# Reading an antibody interface on a PqqD family protein

The target is a PqqD family protein from an unclassified Sphingomonas, possibly one domain of it.

Target sequence: MDIAPDAIIVRTSEALATEVDGEVVLIRIEDGVYFGLDQIGTEIWRRLAAPKQVSVLFEELREHFEGDSGRIEQETLAFLAELAENRLVLPA

Starting antibody Fv (VH and VL): VH: EVQLVESGGGLVQPGGSLRLSCAASGFTSRLDVIHWVRQAPGKGLEWVAYIFSALDYSDYADSVKGRFTISADTSKNTAYLQMNSLRAEDTAVYYCARLDLSLRGNDFDYKFYWGQGTLVTVSS VL: DIQMTQSPSSLSASVGDRVTITCRASQDIYNRLAWYQQKPGKAPKLLIYSASSLQSGVPSRFSGSGSGTDFTLTISSLQPEDFATYYCQQSYRLRWTFGQGTKVEIK

Predicted starting complex, target first:
């Protein structure tokens, strides 16, 4: 649950992904659980196409989205924690 | 307006084959999950198969695995259920249902749409 | 597969009654539960998705609650058109499973 800013996050190889109307849909291979990502979650997922340091991800999202920097970080960490809890991302 | 229309049901002998169609119209996304669900007379709902066409990924209930094949033709917005080696216990109304990946609900979930069903009767 | 158990299997109630139907999943499905109404000769009609979200066009007397493994459908004031069979369904896995159904009869 705690994800440090210097952590490097990678996508799992155990999920299939596609985009539907610009939003990502994931299916976890082991049990067929699916996940639909919203606009922000889709952008985070796209930026994890290669291993990404969390602090670098924050900077990229700040440049991409308008809004409070602290709120962007908080929402990003919450989303990454949910992905990790669901075994969709891993520490490198 | 979204619509799913099943067709291809009818009377067939045990051991025979039948192909059901599920024609979709009015949906904005071409990428979806199509399910087949059946209901035997006087019984509850039983999931049969799904196809996630964008990923070319499908799965089947154990009761039909090896006998039924689900497929999709995205150019025609149509899914198919090929049913081989039919048995009396396959007698049911067959519904297609669509998980619409362009219409999200809360918490990563999606809305469903159902057709009106087509009757398959397997009887000697 | 995830087993879905509904209670009761049938009930009788009068117009105006509050009706409660329960559904239990054999494992945590979070909020990935749908409720359907089915009348004889008709396809199932979605009432509730994501455990508590009301489908467009469904009367507000229908409500859903619960998360995890225990879920409830409530009809706050039963109407004559609510005579039907109700099903719960987990959508957590694409291998859908349904409860056995609850038949609601007008007393």

The site lies mainly on strands, within L16–V20, E23–R28 and G32–L37. Loop residues D21, I29, D31 and D38 and helix residues F79 and N86 complete it.

H: and L: mark heavy- and light-chain residues, numbered sequentially along each chain; target residues have no prefix. Each candidate adds one mutation to the best design so far and is compared with it. All structures and outcomes are computed, and none is confirmed by experiment.

## CDR-H3 and CDR-L3 around Y34

What does H:Y110E do in CDR-H3?

Result: A large predicted gain, and the mutation is kept. The tyrosine lay against Y34 and G36, whereas the glutamate hydrogen-bonds to Y34. H:L101 also gains contact with Y34, while L:R32 loses its hydrogen bond to that residue's backbone. A carboxylate is a good partner for a tyrosine hydroxyl, and removing the ring may let the loop fit more closely.

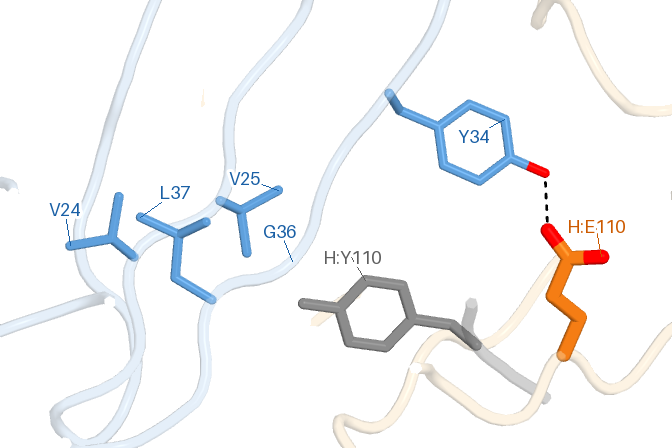
Close-up of H:Y110E near V25, Y34 and G36, with the old side chain gray, the new one orange and target residues blue. The close-ups each come from a single predicted structure, whose polar contacts are dashed; the discussion ignores those that don't recur across predictions.

How does L:S91N fare in CDR-L3?

Result: It ranks far worse. L:S91 makes a backbone hydrogen bond to Y34, and with asparagine the complex has no reliable predicted arrangement. The larger side chain may not fit here, though that remains a guess.

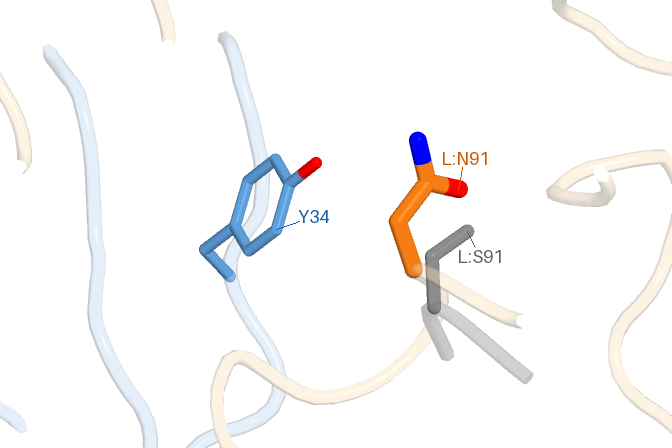
Close-up of L:S91N with Y34.

## The CDR1 loops

What follows from H:R30Y in CDR-H1?

Result: Computed binding goes down sharply. The arginine's salt bridge with D21 disappears, and tyrosine finds no lasting partner, although L:R32 regains its hydrogen bond to the Y34 backbone. The lost bridge need not be the cause, since the ring itself may be poorly accommodated.

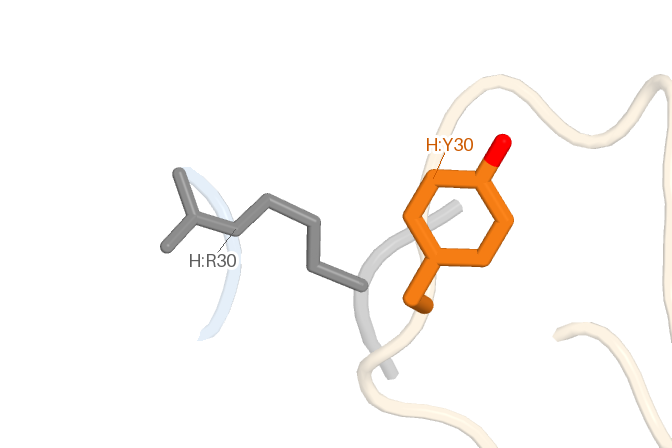
Close-up of H:R30Y, with the old binder overlaid on the new pose.

What is the effect of L:R32K in CDR-L1?

Result: Predicted binding is improved, and the mutation joins H:Y110E. Arginine rested against Y34, while lysine keeps the charge but makes no consistent target contact. A slimmer side chain might ease crowding, but no new contact accounts for the gain.

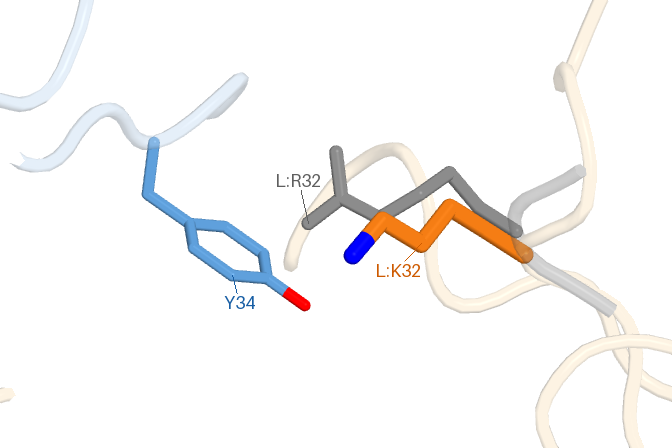
Close-up of L:R32K with Y34.

## The CDR3 loops along D31–D38

How does H:G105L affect CDR-H3?

Result: A large predicted loss. Glycine grazes G36, L37 and D38, and leucine holds none of these contacts. H:E110 also loses its packing against Y34, and L:L94 against I27. A branched, nonpolar side chain may suit this spot near the acidic D38 poorly, shifting the wider interface.

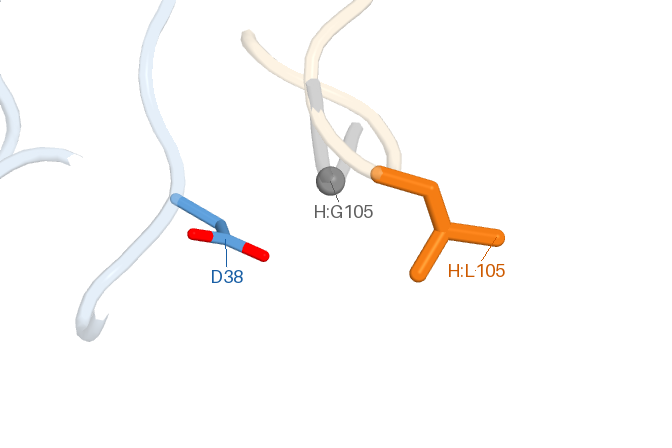
Close-up of H:G105L with D38.

What happens with L:R93S in CDR-L3?

Result: This candidate ranks better and becomes the best design so far. Arginine lay against D31 and formed a salt bridge with it; serine instead hydrogen-bonds to the D31 backbone. L:L94 loses contact with I27. A short polar group may anchor this target loop better than a long, flexible charged one.

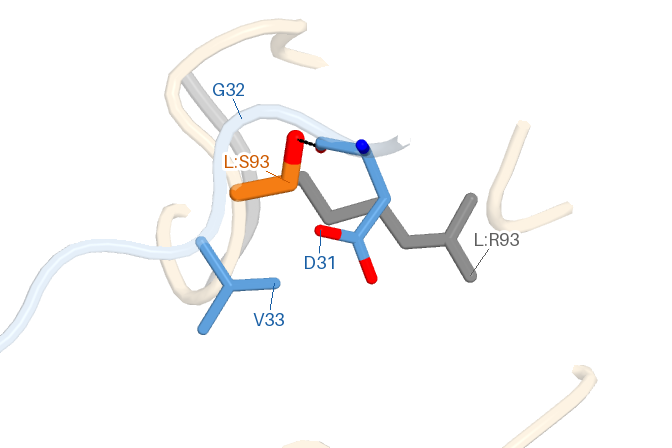
Close-up of L:R93S with D31, G32 and V33.

Where does H:F108A, in CDR-H3, leave the design?

Result: It is predicted to bind far worse. The phenylalanine covers V25, Y34, F35 and G36, a patch that alanine cannot span. H:L103 also leaves V25 and G36, and H:N106 loses its hydrogen bond to the D38 backbone. The ring appears both to cover nonpolar surface and to position the loop.

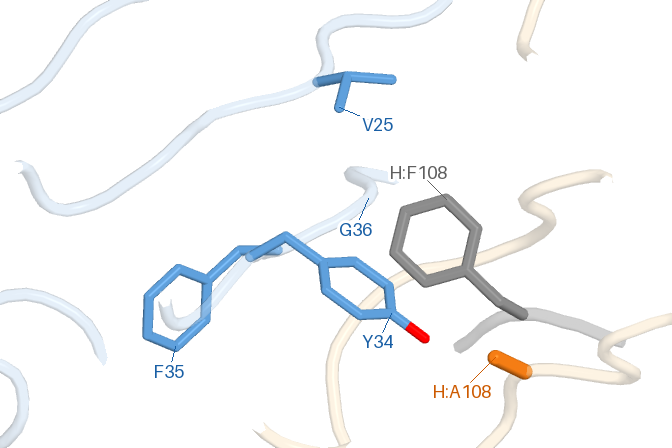
Close-up of H:F108A with V25, Y34, F35 and G36.

What comes of H:L101V in the same loop?

Result: Predicted binding is greatly reduced. Both residues touch Y34, but with valine, H:E110 no longer packs against Y34, L:S91 loses its backbone hydrogen bond to it, and H:N106 loses a hydrogen bond to D38. Valine is shorter and branches nearer the backbone, which may disturb its neighbors.

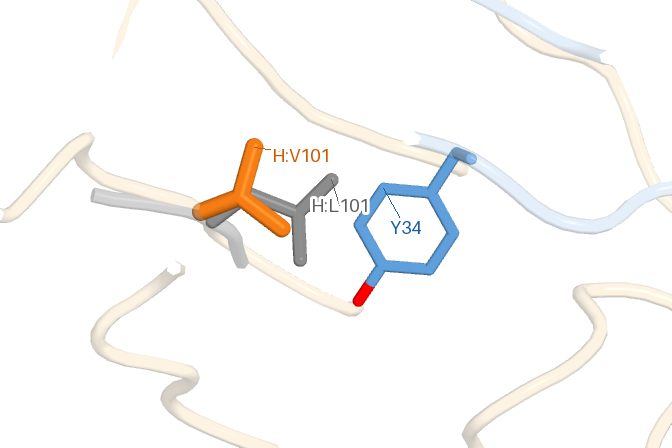
Close-up of H:L101V with Y34.

## The heavy chain over L16–I27

How does H:F52M fare in CDR-H2?

Result: Predicted binding is essentially unchanged, so the mutation is not kept. Phenylalanine sits against V25, which methionine only brushes. Close aromatic packing seems dispensable here.

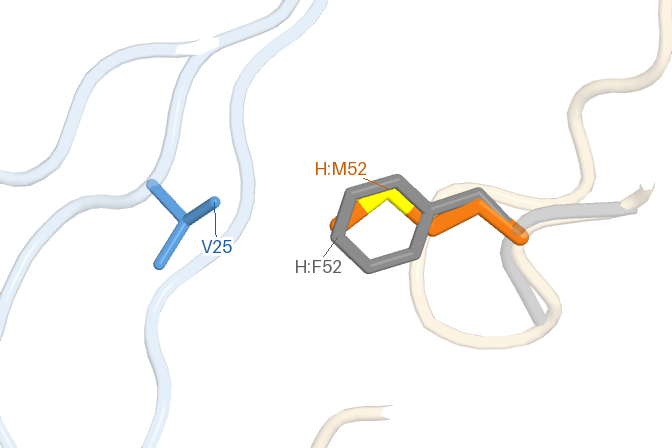
Close-up of H:F52M with V25.

What does H:L55M do in CDR-H2?

Result: It ranks about the same, and leucine stays. Methionine retains the contacts with L16, A17, T18 and I27 and adds V25 and L26, but H:F52 loses V25. The two changes may offset each other.

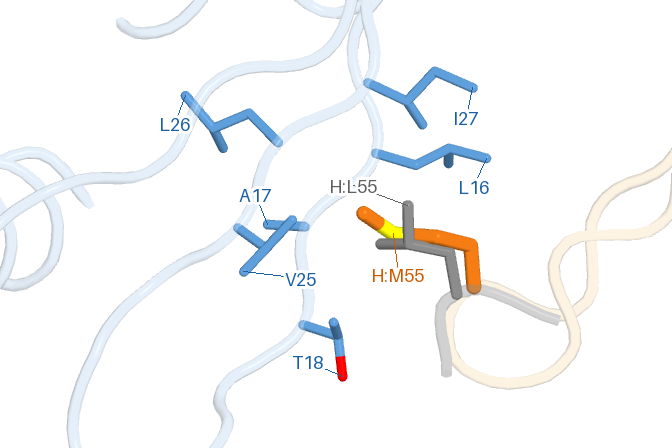
Close-up of H:L55M with L16, A17, T18, V25, L26 and I27.

What is the effect of H:L31I in CDR-H1?

Result: Computed binding holds level, and the mutation is dropped. Leucine touches V20 and V25, isoleucine only V20. H:L103 and H:F108 also lose V25, suggesting that packing on this valine has some slack.

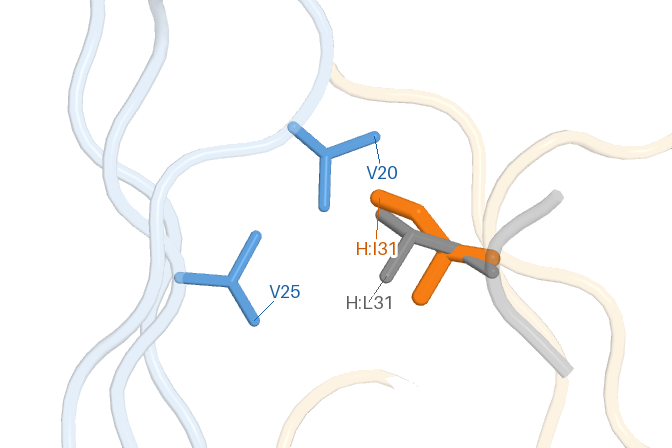
Close-up of H:L31I with V20 and V25.

## The CDR3 loops at the rim

What follows from H:G105Q in CDR-H3?

Result: There is no clear predicted gain or loss, and glycine stays. Of glycine's faint contacts with G36, L37 and D38, glutamine keeps only the last. The position evidently has room for a side chain, so leucine's cost probably reflects its shape or nonpolar character.

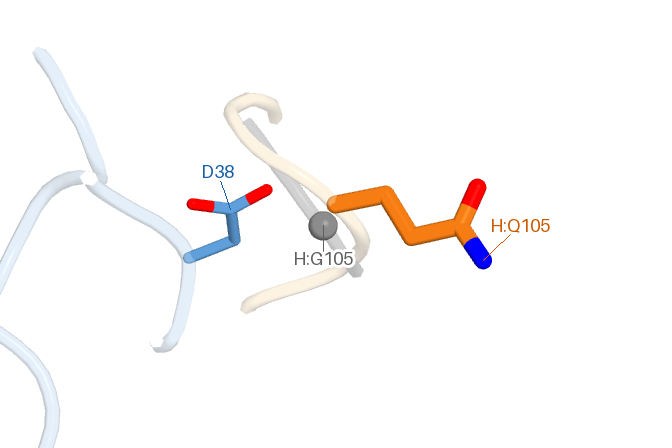
Close-up of H:G105Q with D38.

How does L:Y92L affect CDR-L3?

Result: The ranking hardly moves, and tyrosine stays. Both side chains rest against V33, so a nonpolar surface seems sufficient, with or without a ring.

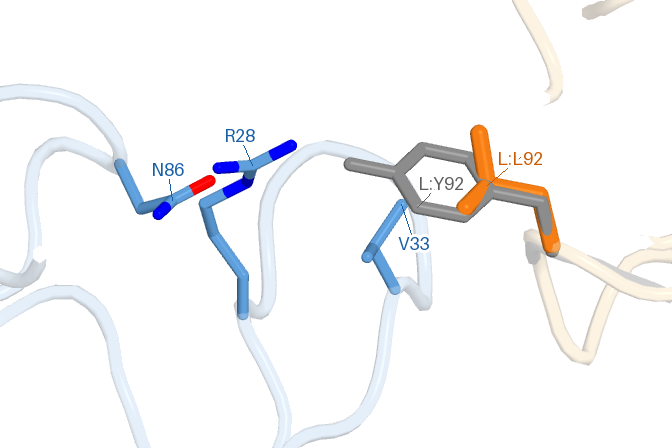
Close-up of L:Y92L with R28, V33 and N86.

What happens with L:R95L in CDR-L3?

Result: It is predicted to bind about as well and is not kept. Arginine skims D31, while leucine makes fuller contact. Nonpolar packing against an aspartate probably offers little.

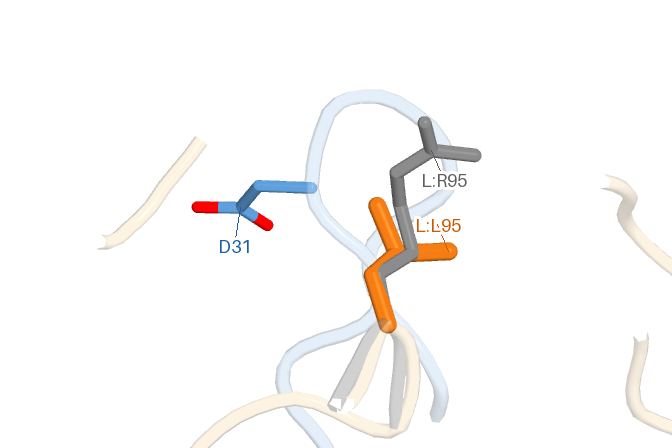
Close-up of L:R95L with D31.

## CDR-H1 beside D21

What comes of H:R30E?

Result: Predicted binding is about the same, and arginine stays. The salt bridge with D21 is lost, and glutamate makes no stable target contact. Since even charge reversal is tolerated, the loss with H:R30Y more likely arose from the tyrosine than from the missing bridge.

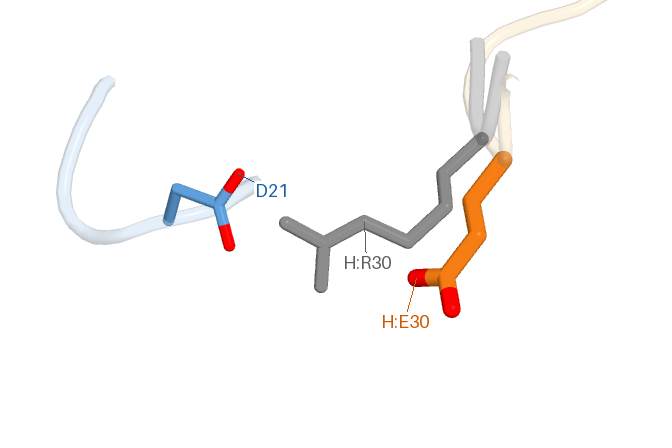
Close-up of H:R30E with D21.

## CDR-H3 across V25 and G36

How does H:F108D fare?

Result: Computed binding drops steeply. Aspartate keeps none of the ring's contacts with V25, Y34, F35 and G36. H:L31 leaves V25, H:L103 leaves G36, and H:N106 loses its hydrogen bond to the D38 backbone. A short, charged group seems ill-suited to this largely nonpolar patch.

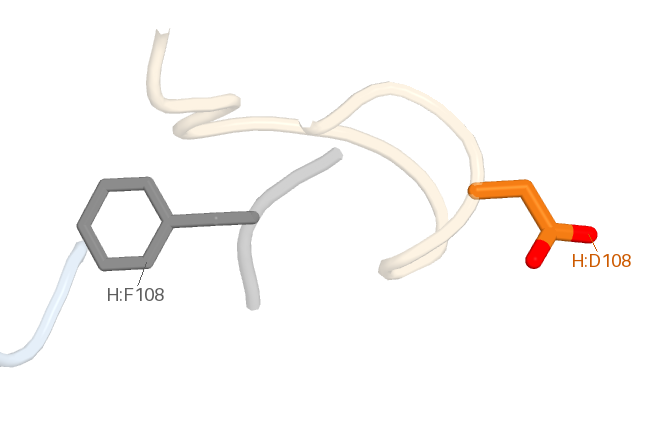
Close-up of H:F108D, with the old binder overlaid on the new pose.

What does H:F108N do?

Result: It ranks far worse. Asparagine also gives up the ring's contacts, H:L31 leaves V25, and H:N106 loses its hydrogen bonds to D38, although L:L94 regains I27. Alanine, aspartate and asparagine all cost heavily, pointing to the missing large nonpolar surface more than to charge.

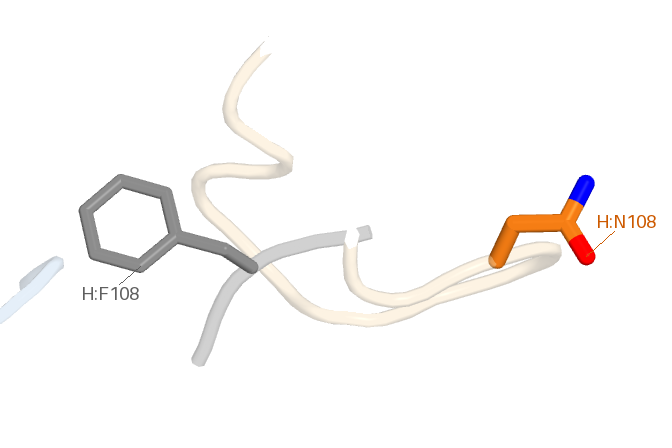
Close-up of H:F108N, with the old binder overlaid on the new pose.

What is the effect of H:L103R?

Result: Predicted binding shows no real change, and leucine stays. Leucine touches E23, V25 and G36. Arginine gives up V25 but adds a salt bridge with E23 and a hydrogen bond to the L37 backbone, while H:E110 loses packing against Y34. The polar gains may simply balance the lost packing.

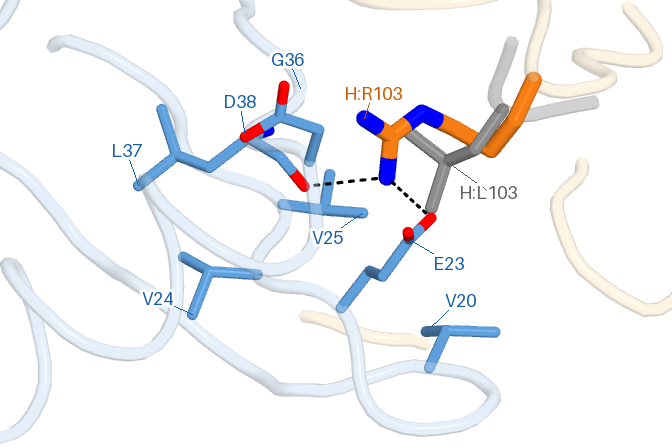
Close-up of H:L103R with E23, V25, G36 and L37.

## The whole interface

The best design overall carries H:Y110E, L:R32K and L:R93S. It ranks far better than the start, and its interface is predicted with confidence.

Final sequence: VH: EVQLVESGGGLVQPGGSLRLSCAASGFTSRLDVIHWVRQAPGKGLEWVAYIFSALDYSDYADSVKGRFTISADTSKNTAYLQMNSLRAEDTAVYYCARLDLSLRGNDFDEKFYWGQGTLVTVSS VL: DIQMTQSPSSLSASVGDRVTITCRASQDIYNKLAWYQQKPGKAPKLLIYSASSLQSGVPSRFSGSGSGTDFTLTISSLQPEDFATYYCQQSYSLRWTFGQGTKVEIK

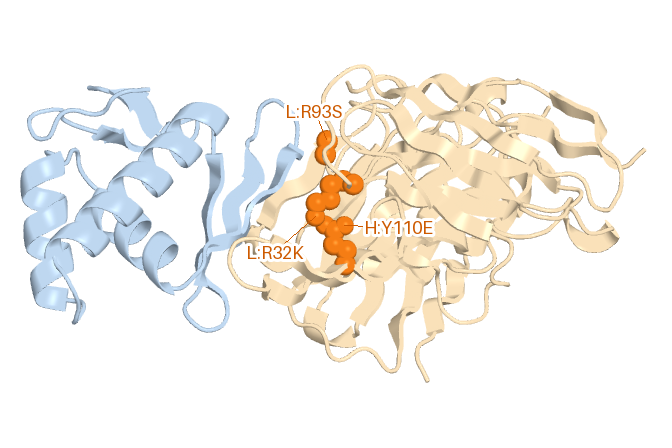
The final complex, with the target pale blue, the binder pale orange and the side chains that differ from the start as orange spheres.

## What this target wants from a binder

The predictions favor an interface centered on Y34 and its strand. They call for a large nonpolar ring at H:F108, leucine at H:L101, a hydrogen-bonding glutamate at H:E110 and a small serine at L:S91. Nearby, they prefer lysine to arginine at L:K32, and a short polar side chain at L:S93 to meet the D31 backbone. Hydrogen bonds from L:L94 to G32 and from H:N106 to D38 flank this core, though neither position was varied.

The nonpolar contacts of H:L31, H:F52, H:L55 and L:Y92 each tolerate another nonpolar side chain. Salt bridges to D21, E23 and D31 bring no clear predicted advantage over the best alternatives tried.

The models argue against small or polar replacements for H:F108, valine at H:L101, asparagine at L:S91, leucine at H:G105 and tyrosine at H:R30. Throughout, they favor preserving the fit around Y34 over simply adding contacts.